# Fitting a helical minibinder to a Tissierellia ATP-binding protein

A loop histidine, flanked on both sides by aspartate, is the landmark of this site on the target, an ATP-binding protein from Tissierellia. The binder is a helical minibinder of 94 residues.

Target sequence: MLNFIVGPSGSGKTKWLIDEANKDKKSGNGNIVFIDCDDSHIFSLDHDVRLVNAKDYGITSLDKLFGFIFGIVSMDYDVEKIYIDGIYSVIEINCDMLCKFKDDVDAYCKKHNLKVFMGIDIPREKLCKHAIESSIELKVE

Starting binder sequence: GKYEKEFEKDLEKLFEYFSLKFESAIDRFEEKLKNLFEEFKEDLEDDDGGKDPEEIFEEAVEKYEEIVERFERRKEAIAKQFERVFEKIIEKYQ

Structure prediction before any mutation:
């Protein structure tokens, strides 16, 4: 299932995603993928976590992000969890787009036993009902 | 000076981190090859599959080639990340 990590600026969304990825330490090509908008957090991630720079793959929309997720999991059957941070800095996202994206990803996750965690800037109360149910709200540090 | 010492520290961190990252990639590659070999042995012992040994061997070769290709792509990705981080370190101290 796709889970959104929500909270105001300074609530620690990036830290949460990094900390969770590091807790799940698995072989780099096997288990954990971390998708980020650049390489700035590379030293904060365990060397076994596969860091993916979204800009390398021209991910300029949620549809392209879904296509990338589908492609990477299809090429590597060992991927169990994907963490996504900073994507809102490289694409414009609204609630309707996120709800469609969640439906697409959820259908794929169920089929492939995949969990996805994604940080977003949209307040929790603006999300559709099923996205709210799958959100983790962070409070200020 | 102060900046020279920080630069050396950043370089040491870069090389140490990427050495570990390459080692991890090699370990996974070796694990995938080991798993392929075990699967190949099981397929040869399994009469229920209905496949002859030549088919089992050809399938194993195809899987081996895929594992090697994925490893090469992974090495290239790690090298690209190394280059970008190295360039950022150089820019920081210009």
């Amino acid at each position: 299932m796709l889970n959104f990590i929500v909270g105001p600026s300074g609530s620690g969304k990036t830290k949460w995603l990094i900390d969770e990825a590091n807790k799940d330490k698995k072989s780099g090509n096997g288990n954990i993928v971390f998708i980020d908008c650049d390489d700035s957090h590379i030293f904060s991630l365990d060397h076994d976590v596969r860091l993916v720079n979204a800009k390398d793959y021209g991910i300029t929309s949620l549809d392209k992000l879904f296509g990338f997720i589908f492609g990477i999991v299809s090429m590597d059957y060992d991927v169990e969890k994907i963490y996504i941070d900073g994507i809102y800095s490289v694409i414009e996202i609204n609630c309707d787009m996120l709800c469609k994206f969640k439906d697409d990803v959820d259908a794929y996750c169920k089929k492939h036993n995949l969990k996805v965690f994604m940080g977003i800037d949209i307040p929790r109360e603006k999300l559709c009902k099923h996205a709210i149910e799958s959100s983790i709200e962070l409070k200020v540090e | 000076g102060k900046y020279e010492k920080e630069f050396e520290k950043d370089l040491e961190k870069l090389f140490e981190y990427f050495s570990l990252k390459f080692e991890s990639a090699i370990d996974r590659f070796e694990e995938k090859l080991k798993n392929l070999f075990e699967e190949f042995k099981e397929d040869l012992e399994d009469d229920d599959g209905g496949k002859d040994p030549e088919e089992i061997f050809e399938e194993a070769v195809e899987k081996y080639e895929e594992i090697v290709e994925r490893f090469e792509r992974r090495k290239e990705a790690i090298a690209k990340q190394f280059e970008r981080v190295f360039e950022k370190i150089i820019e920081k101290y210009q």

Every structure and every effect on binding described here is computed, not measured. Each design is made from the best one so far, called the reference, and compared with it. Mutations are always in the binder and carry forward only when their design becomes the reference.

## The binder's helical surfaces

Design 1 changes glutamate 31 to arginine in the first helix. The starting binder has no reliable placement on the target, so the glutamate has no assignable partner. Predicted affinity following the mutation is maintained. The arginine only grazes target Asn29, probably too lightly to matter, and the start remains the reference.

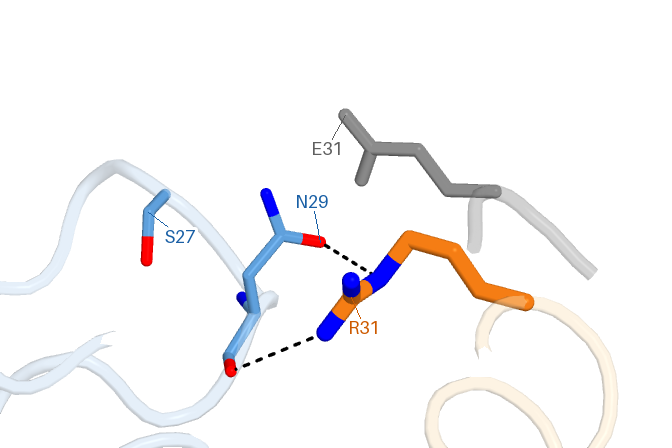
Glutamate 31 to arginine near target Ser27 and Asn29, with the old side chain in gray, the new one in orange and target residues in blue. Throughout, dashed lines are the polar contacts of just the one model drawn; the description keeps to bonds found in a majority of the models.

Design 2 pairs lysine 21 to tryptophan in the first helix with arginine 74 to histidine in the second. Neither old residue has defined contacts. Here the pair lowers predicted binding and is dropped. The binder's placement stays uncertain, so no contact explains the loss.

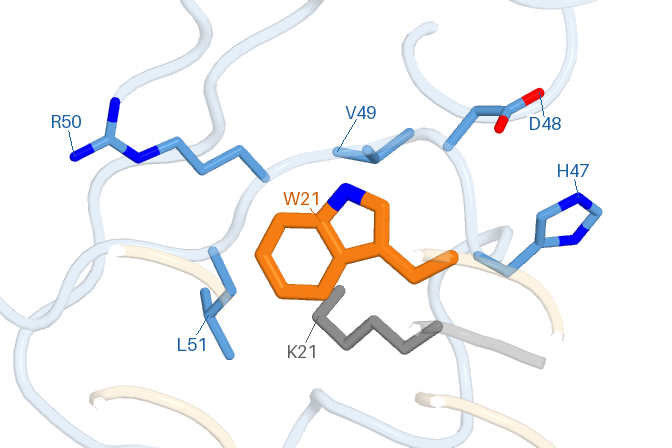
Lysine 21 to tryptophan, with target His47 through Leu51.

Design 3 changes glutamate 69 to leucine, at a second-helix position with no known partner. With this exchange of an acid for a hydrophobic side chain, modelled binding holds. The leucine cannot be located on the target either, and the reference stands.

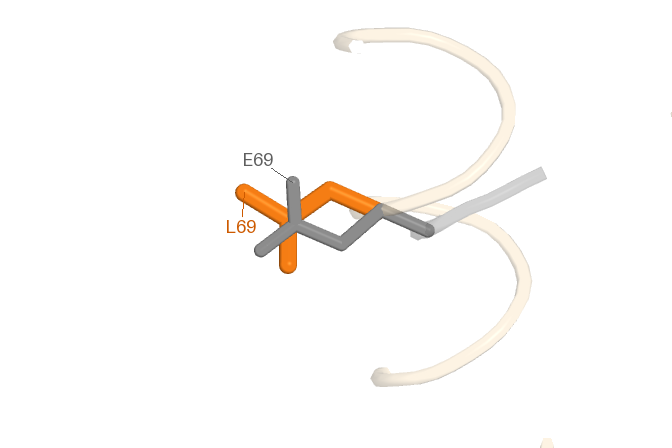
Glutamate 69 to leucine, with no target residue near enough to draw.

Design 4 combines lysine 21 to arginine and arginine 28 to tyrosine, both in the first helix and both without established contacts. Predicted affinity for the variant stays about the same, and neither mutation is kept. With the binding mode still unresolved, the tie says little about either position.

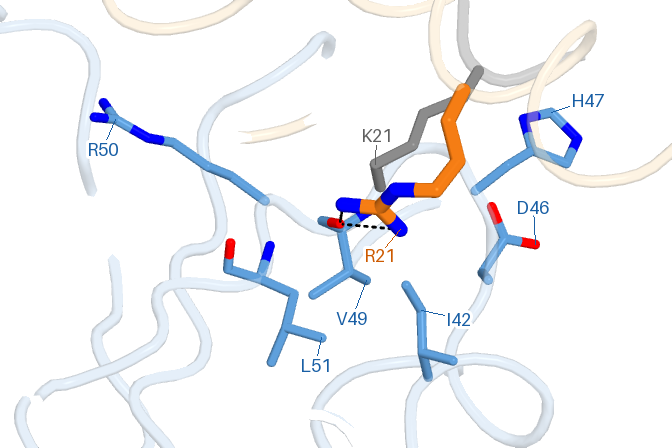
Lysine 21 to arginine, with target Ile42, Asp46, His47 and Val49.

Design 5 changes tyrosine 17 to phenylalanine, lysine 21 to valine and arginine 28 to serine in the first helix, and arginine 74 to methionine in the second. None of the old residues has a dependable partner. With this set included, the binder is expected to underperform the reference. No trustworthy arrangement emerges to explain why, and the set is discarded.

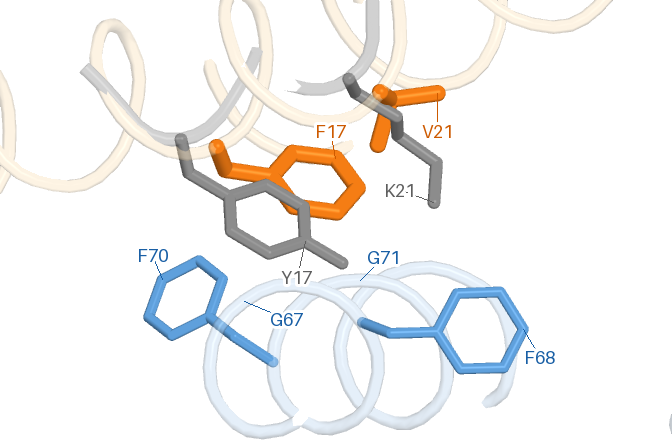
Tyrosine 17 to phenylalanine and lysine 21 to valine, with the old binder laid onto the new pose near target Gly67, Phe68, Phe70 and Gly71.

Design 6 changes lysine 32 to methionine in the first helix and arginine 70 to asparagine in the second, again with no defined contacts beforehand. Predicted affinity following these mutations increases greatly, and this design becomes the reference. The binder now has a definite seat: its Met32 rests against target Met75 and Asp76, and its Asn70 also meets target Met75. Neutral side chains plausibly suit this methionine better than long, charged ones that are costly to strip of water. The two mutations arrive together, so they share the credit.

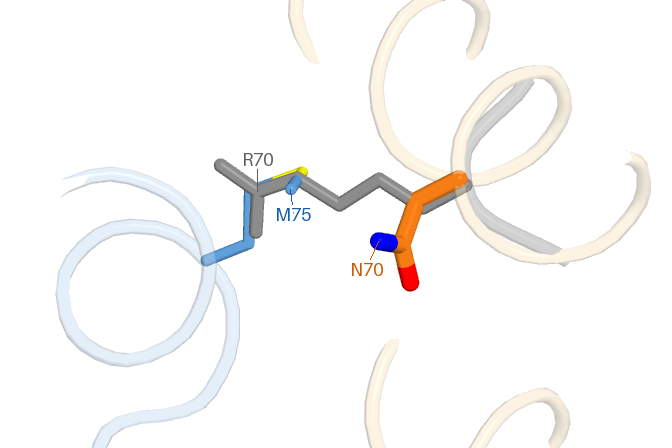
Arginine 70 to asparagine beside target Met75, with the old binder laid onto the new pose.

## Around target Asp76, Asp78 and Arg50

Design 7 changes arginine 28 to tyrosine alone. In the reference, this arginine lies against target Asn31 and forms salt bridges with target Asp76 and Asp78. Here the mutation sharply lowers predicted binding, and the arginine stays. The variant loses its defined placement, probably because a rigid, neutral ring cannot match arginine's charge and hydrogen-bonding reach in this acidic region.

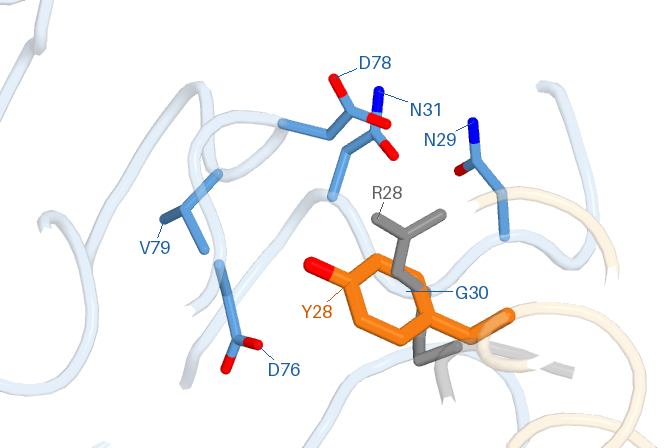
Arginine 28 to tyrosine, with target Asn31, Asp76, Asp78 and Val79.

Design 8 joins arginine 28 to tyrosine with glutamate 66 to lysine. The arginine holds the same salt bridges, while the second-helix glutamate just brushes target Met75. For this combination, modelled binding worsens greatly, and it is set aside. Placement is again uncertain. The tyrosine alone causes a large loss, and a positive charge on the other helix evidently does not compensate.

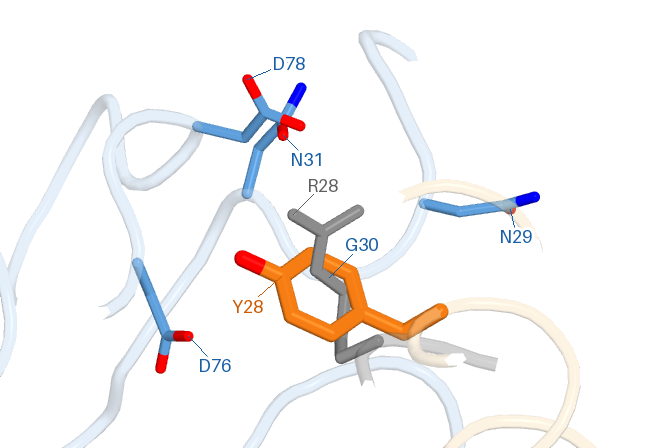
Arginine 28 to tyrosine, with target Asn29, Gly30, Asn31, Asp76 and Asp78.

Design 9 changes arginine 74 to tryptophan. The old side chain presses against Arg50 on a target strand, bringing like charges together. Predicted affinity for the variant goes up, making it the reference. Binder Trp74 keeps the contact with target Arg50, likely replacing repulsion with an aromatic face that suits a cation. The earlier histidine and methionine also removed this charge, but came with other mutations in unplaced binders, so they do not test the idea.

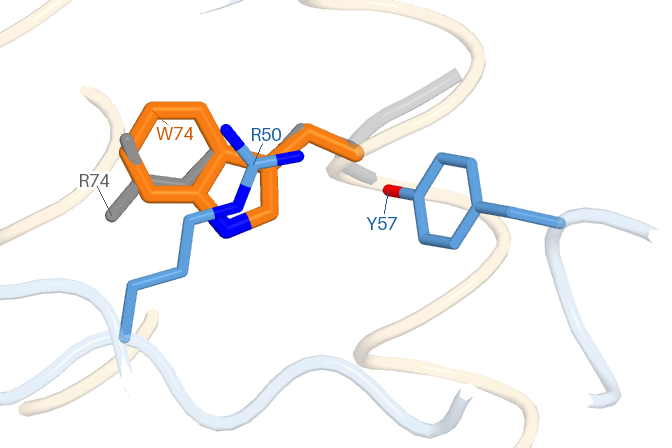
Arginine 74 to tryptophan, with target Arg50 and Tyr57.

## The target's His47 loop, Asp39 and Asp56

Design 10 changes tyrosine 17 to leucine, glutamate 39 to tyrosine, lysine 80 to tyrosine and arginine 84 to isoleucine. On the binder's first helix, Tyr17 contacts target Ile42, Phe43 and His47 and hydrogen-bonds to the target backbone at Ile42 and Leu45, while Glu39 hydrogen-bonds to target Tyr77. On its second, Lys80 skims target Asp56, and Arg84 forms salt bridges with target Asp39 and Asp56.

As long as all four mutations are included, the binder is predicted to fall far short of the reference, and none is kept. It no longer settles in a credible position. Lost salt bridges and hydrogen bonds are a plausible cause, but this design isolates no single mutation.

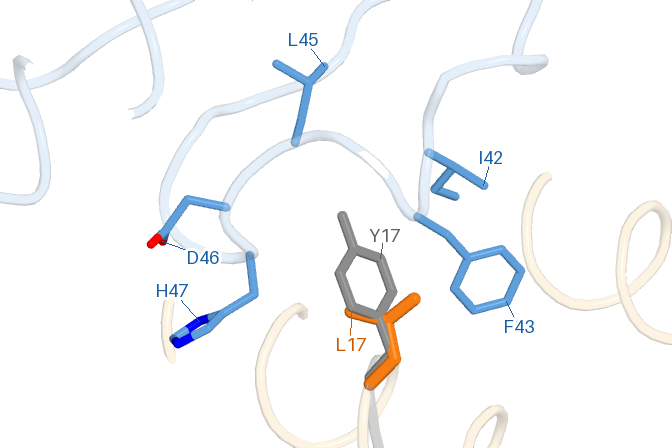
Tyrosine 17 to leucine, with target Ile42, Phe43, Leu45, Asp46 and His47.

Design 11 changes lysine 21 to arginine alone. The lysine lies along target His47 and hydrogen-bonds to the backbone of target Val49. Computed affinity following the mutation is maintained, so the reference is unchanged. The arginine preserves those contacts, reaches target Ile42 and adds a hydrogen bond to the backbone of target Asp46. The extra contacts bring no clear gain in this setting.

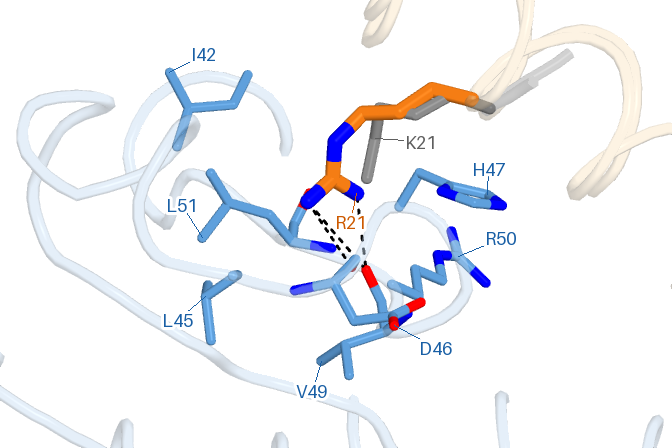
Lysine 21 to arginine, with target Ile42, Asp46, His47 and Val49.

Design 12 changes asparagine 35 to phenylalanine in the first helix, and lysine 80 to glutamate, glutamine 81 to leucine and arginine 84 to methionine in the second. Binder Asn35 and Lys80 lightly touch target Asp78 and Asp56, respectively. Binder Gln81 contacts target Ile42 and hydrogen-bonds to target Asp39 and the backbone of target Leu51, while binder Arg84 pairs with target Asp39 and Asp56.

Here the set lowers predicted binding steeply and is dropped. The new contacts cannot be resolved. Removing polar partners from the aspartates while adding an acid nearby probably spoils the charge match. Like design 10, this one gives up binder Arg84, which is suggestive but not conclusive.

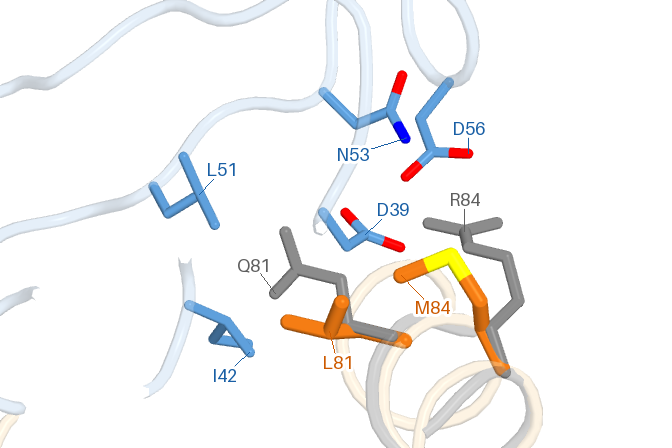
Glutamine 81 to leucine and arginine 84 to methionine, with the variant laid onto the earlier design's pose near target Asp39, Ile42, Leu51 and Asp56.

Design 13 changes tyrosine 17 to leucine and lysine 21 to tyrosine. Both old residues touch target His47 and hydrogen-bond to the target backbone nearby. For this pair, modelled binding worsens greatly, and the reference stands. The binder's position becomes indeterminate. Disturbing adjacent helical turns may loosen its hold on the loop, though this design alone cannot divide the blame.

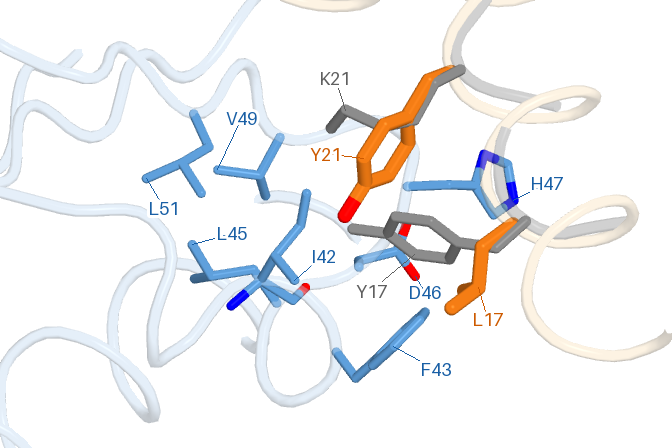
Tyrosine 17 to leucine and lysine 21 to tyrosine, with the variant laid onto the earlier design's pose near target Ile42, Phe43, His47 and Val49.

Design 14 changes leucine 20 to phenylalanine and arginine 73 to glutamate. The first-helix leucine sits against target His47, and the second-helix arginine just reaches target Tyr57. Predicted affinity for the variant goes down, and it is not kept. Both new residues retain those partners, but binder Lys21 loses its contact with target His47. The larger ring may crowd its neighbour, although the charge reversal could also contribute.

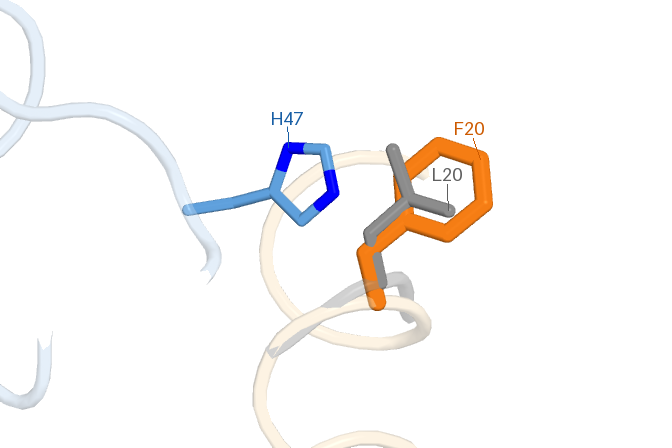
Leucine 20 to phenylalanine beside target His47.

Design 15 changes only leucine 20 to tyrosine, at the same contact with target His47. With the tyrosine included, the binder is expected to underperform the reference, so leucine stays. Binder Tyr20 touches target His47 and Asp48 and hydrogen-bonds to the latter. Binder Arg28, Lys80 and Val85 also gain contacts with target Asp78, Asp56 and Ile42, respectively.

Against that, hydrogen bonds vanish between binder Ser24 and target Asp48, and between binder Tyr17 and the target Leu45 backbone, while binder Gln81 leaves target Ile42. Both aromatic replacements suggest that bulk at position 20 unsettles nearby interactions.

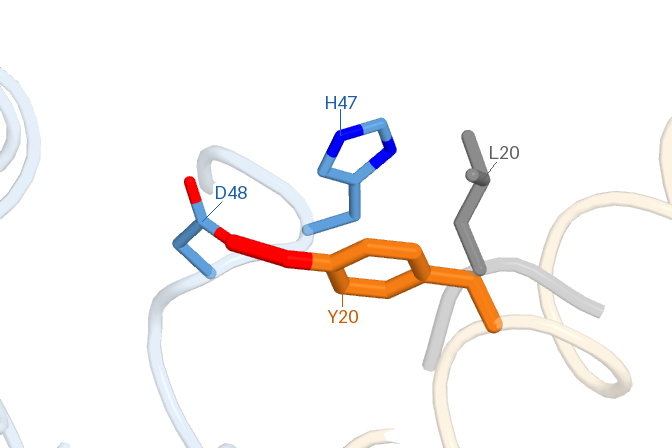
Leucine 20 to tyrosine, with target His47 and Asp48.

## Target Ile42, Phe43 and the interface rim

Design 16 changes tyrosine 17 to leucine alone. The tyrosine leans on target Ile42, Phe43 and His47, with hydrogen bonds to the target backbone at Ile42 and Leu45. Predicted affinity following the mutation increases, and this becomes the reference. The leucine gives up the hydrogen bonds but touches the same side chains. Binder Val85 gains contact with target Ile42, and binder Lys21 loses target His47.

A smaller, nonpolar residue probably fits this hydrophobic patch more comfortably. In hindsight, the losses in designs 10 and 13 point to the accompanying mutations, which in design 13 means tyrosine at position 21.

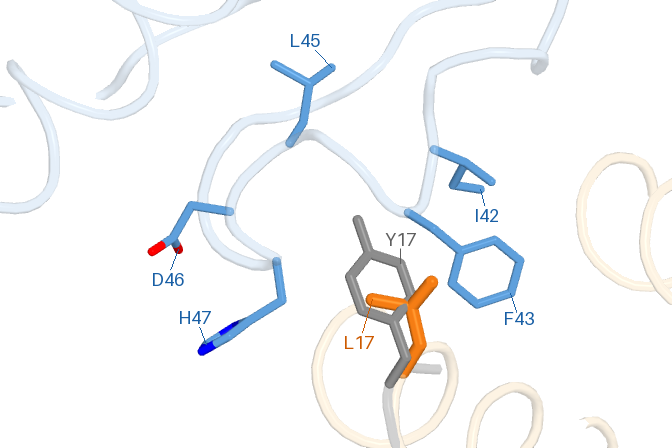
Tyrosine 17 to leucine, with target Ile42, Phe43 and His47.

Design 17 changes lysine 21 to arginine, glutamate 31 to arginine, lysine 63 to arginine and arginine 73 to isoleucine. Binder Lys21 now touches target Ile42 and hydrogen-bonds to the target Val49 backbone, while binder Glu31 sits near the like charge of target Asp78. On the binder's second helix, Lys63 has no consistent partner and Arg73 rests on target Tyr57.

Here the set raises predicted binding and is kept. Binder Arg21 contacts target Ile42 and His47 and hydrogen-bonds to the target backbone at Ile42, Leu45, Asp46 and Val49. Binder Arg31 forms a salt bridge with target Asp78, binder Arg63 hydrogen-bonds to target Tyr77, and binder Ile73 stays against target Tyr57. Binder Arg28 trades its salt bridge with target Asp76 for a hydrogen bond to the target Asp48 backbone.

Turning repulsion into attraction and engaging more backbone may both help, but no mutation earns individual credit. The arginines at 21 and 31 each made little difference alone in earlier backgrounds.

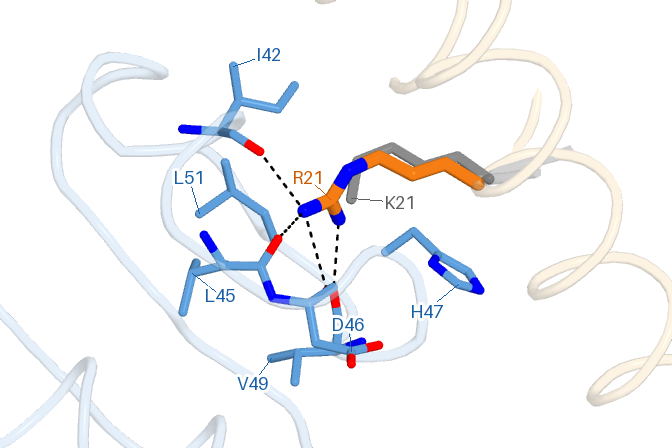
Lysine 21 to arginine, with target Ile42, Leu45, Asp46, His47 and Val49.

## The whole interface

Design 17 is the best overall, with a confidently modelled interface and far stronger predicted binding than the start. It carries the new residues Leu17, Arg21, Arg31, Met32, Arg63, Asn70, Ile73 and Trp74.

Final binder sequence: GKYEKEFEKDLEKLFELFSLRFESAIDRFERMLKNLFEEFKEDLEDDDGGKDPEEIFEEAVERYEEIVENFEIWKEAIAKQFERVFEKIIEKYQ

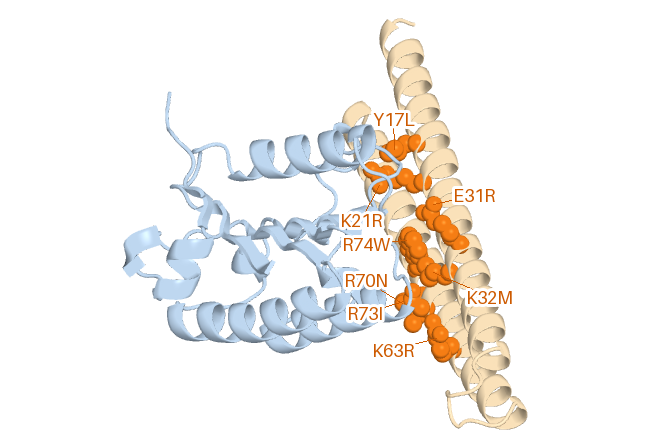
The whole final complex, with the target in pale blue, the binder in pale orange and side chains that differ from the start as orange spheres.

The predictions favor uncharged side chains at several packing sites: binder Met32 and Asn70 together at target Met75, tryptophan at binder position 74 against target Arg50, and leucines at binder positions 17 and 20 against target Ile42, Phe43 and His47.

Around these, they favor hydrogen-bond donors and positive charges facing the target's exposed backbone and aspartates. Binder Arg28 has the clearest support, and position 21 accepts lysine or arginine. Binder Arg31 near target Asp78, and binder Gln81 and Arg84 near target Asp39 and Asp56, are supported only by grouped mutations.

The predictions argue against aromatic rings at binder positions 20, 21 and 28, and against stripping polar partners from the target's acids. They also caution against chasing new contacts that displace those a neighbouring residue already makes.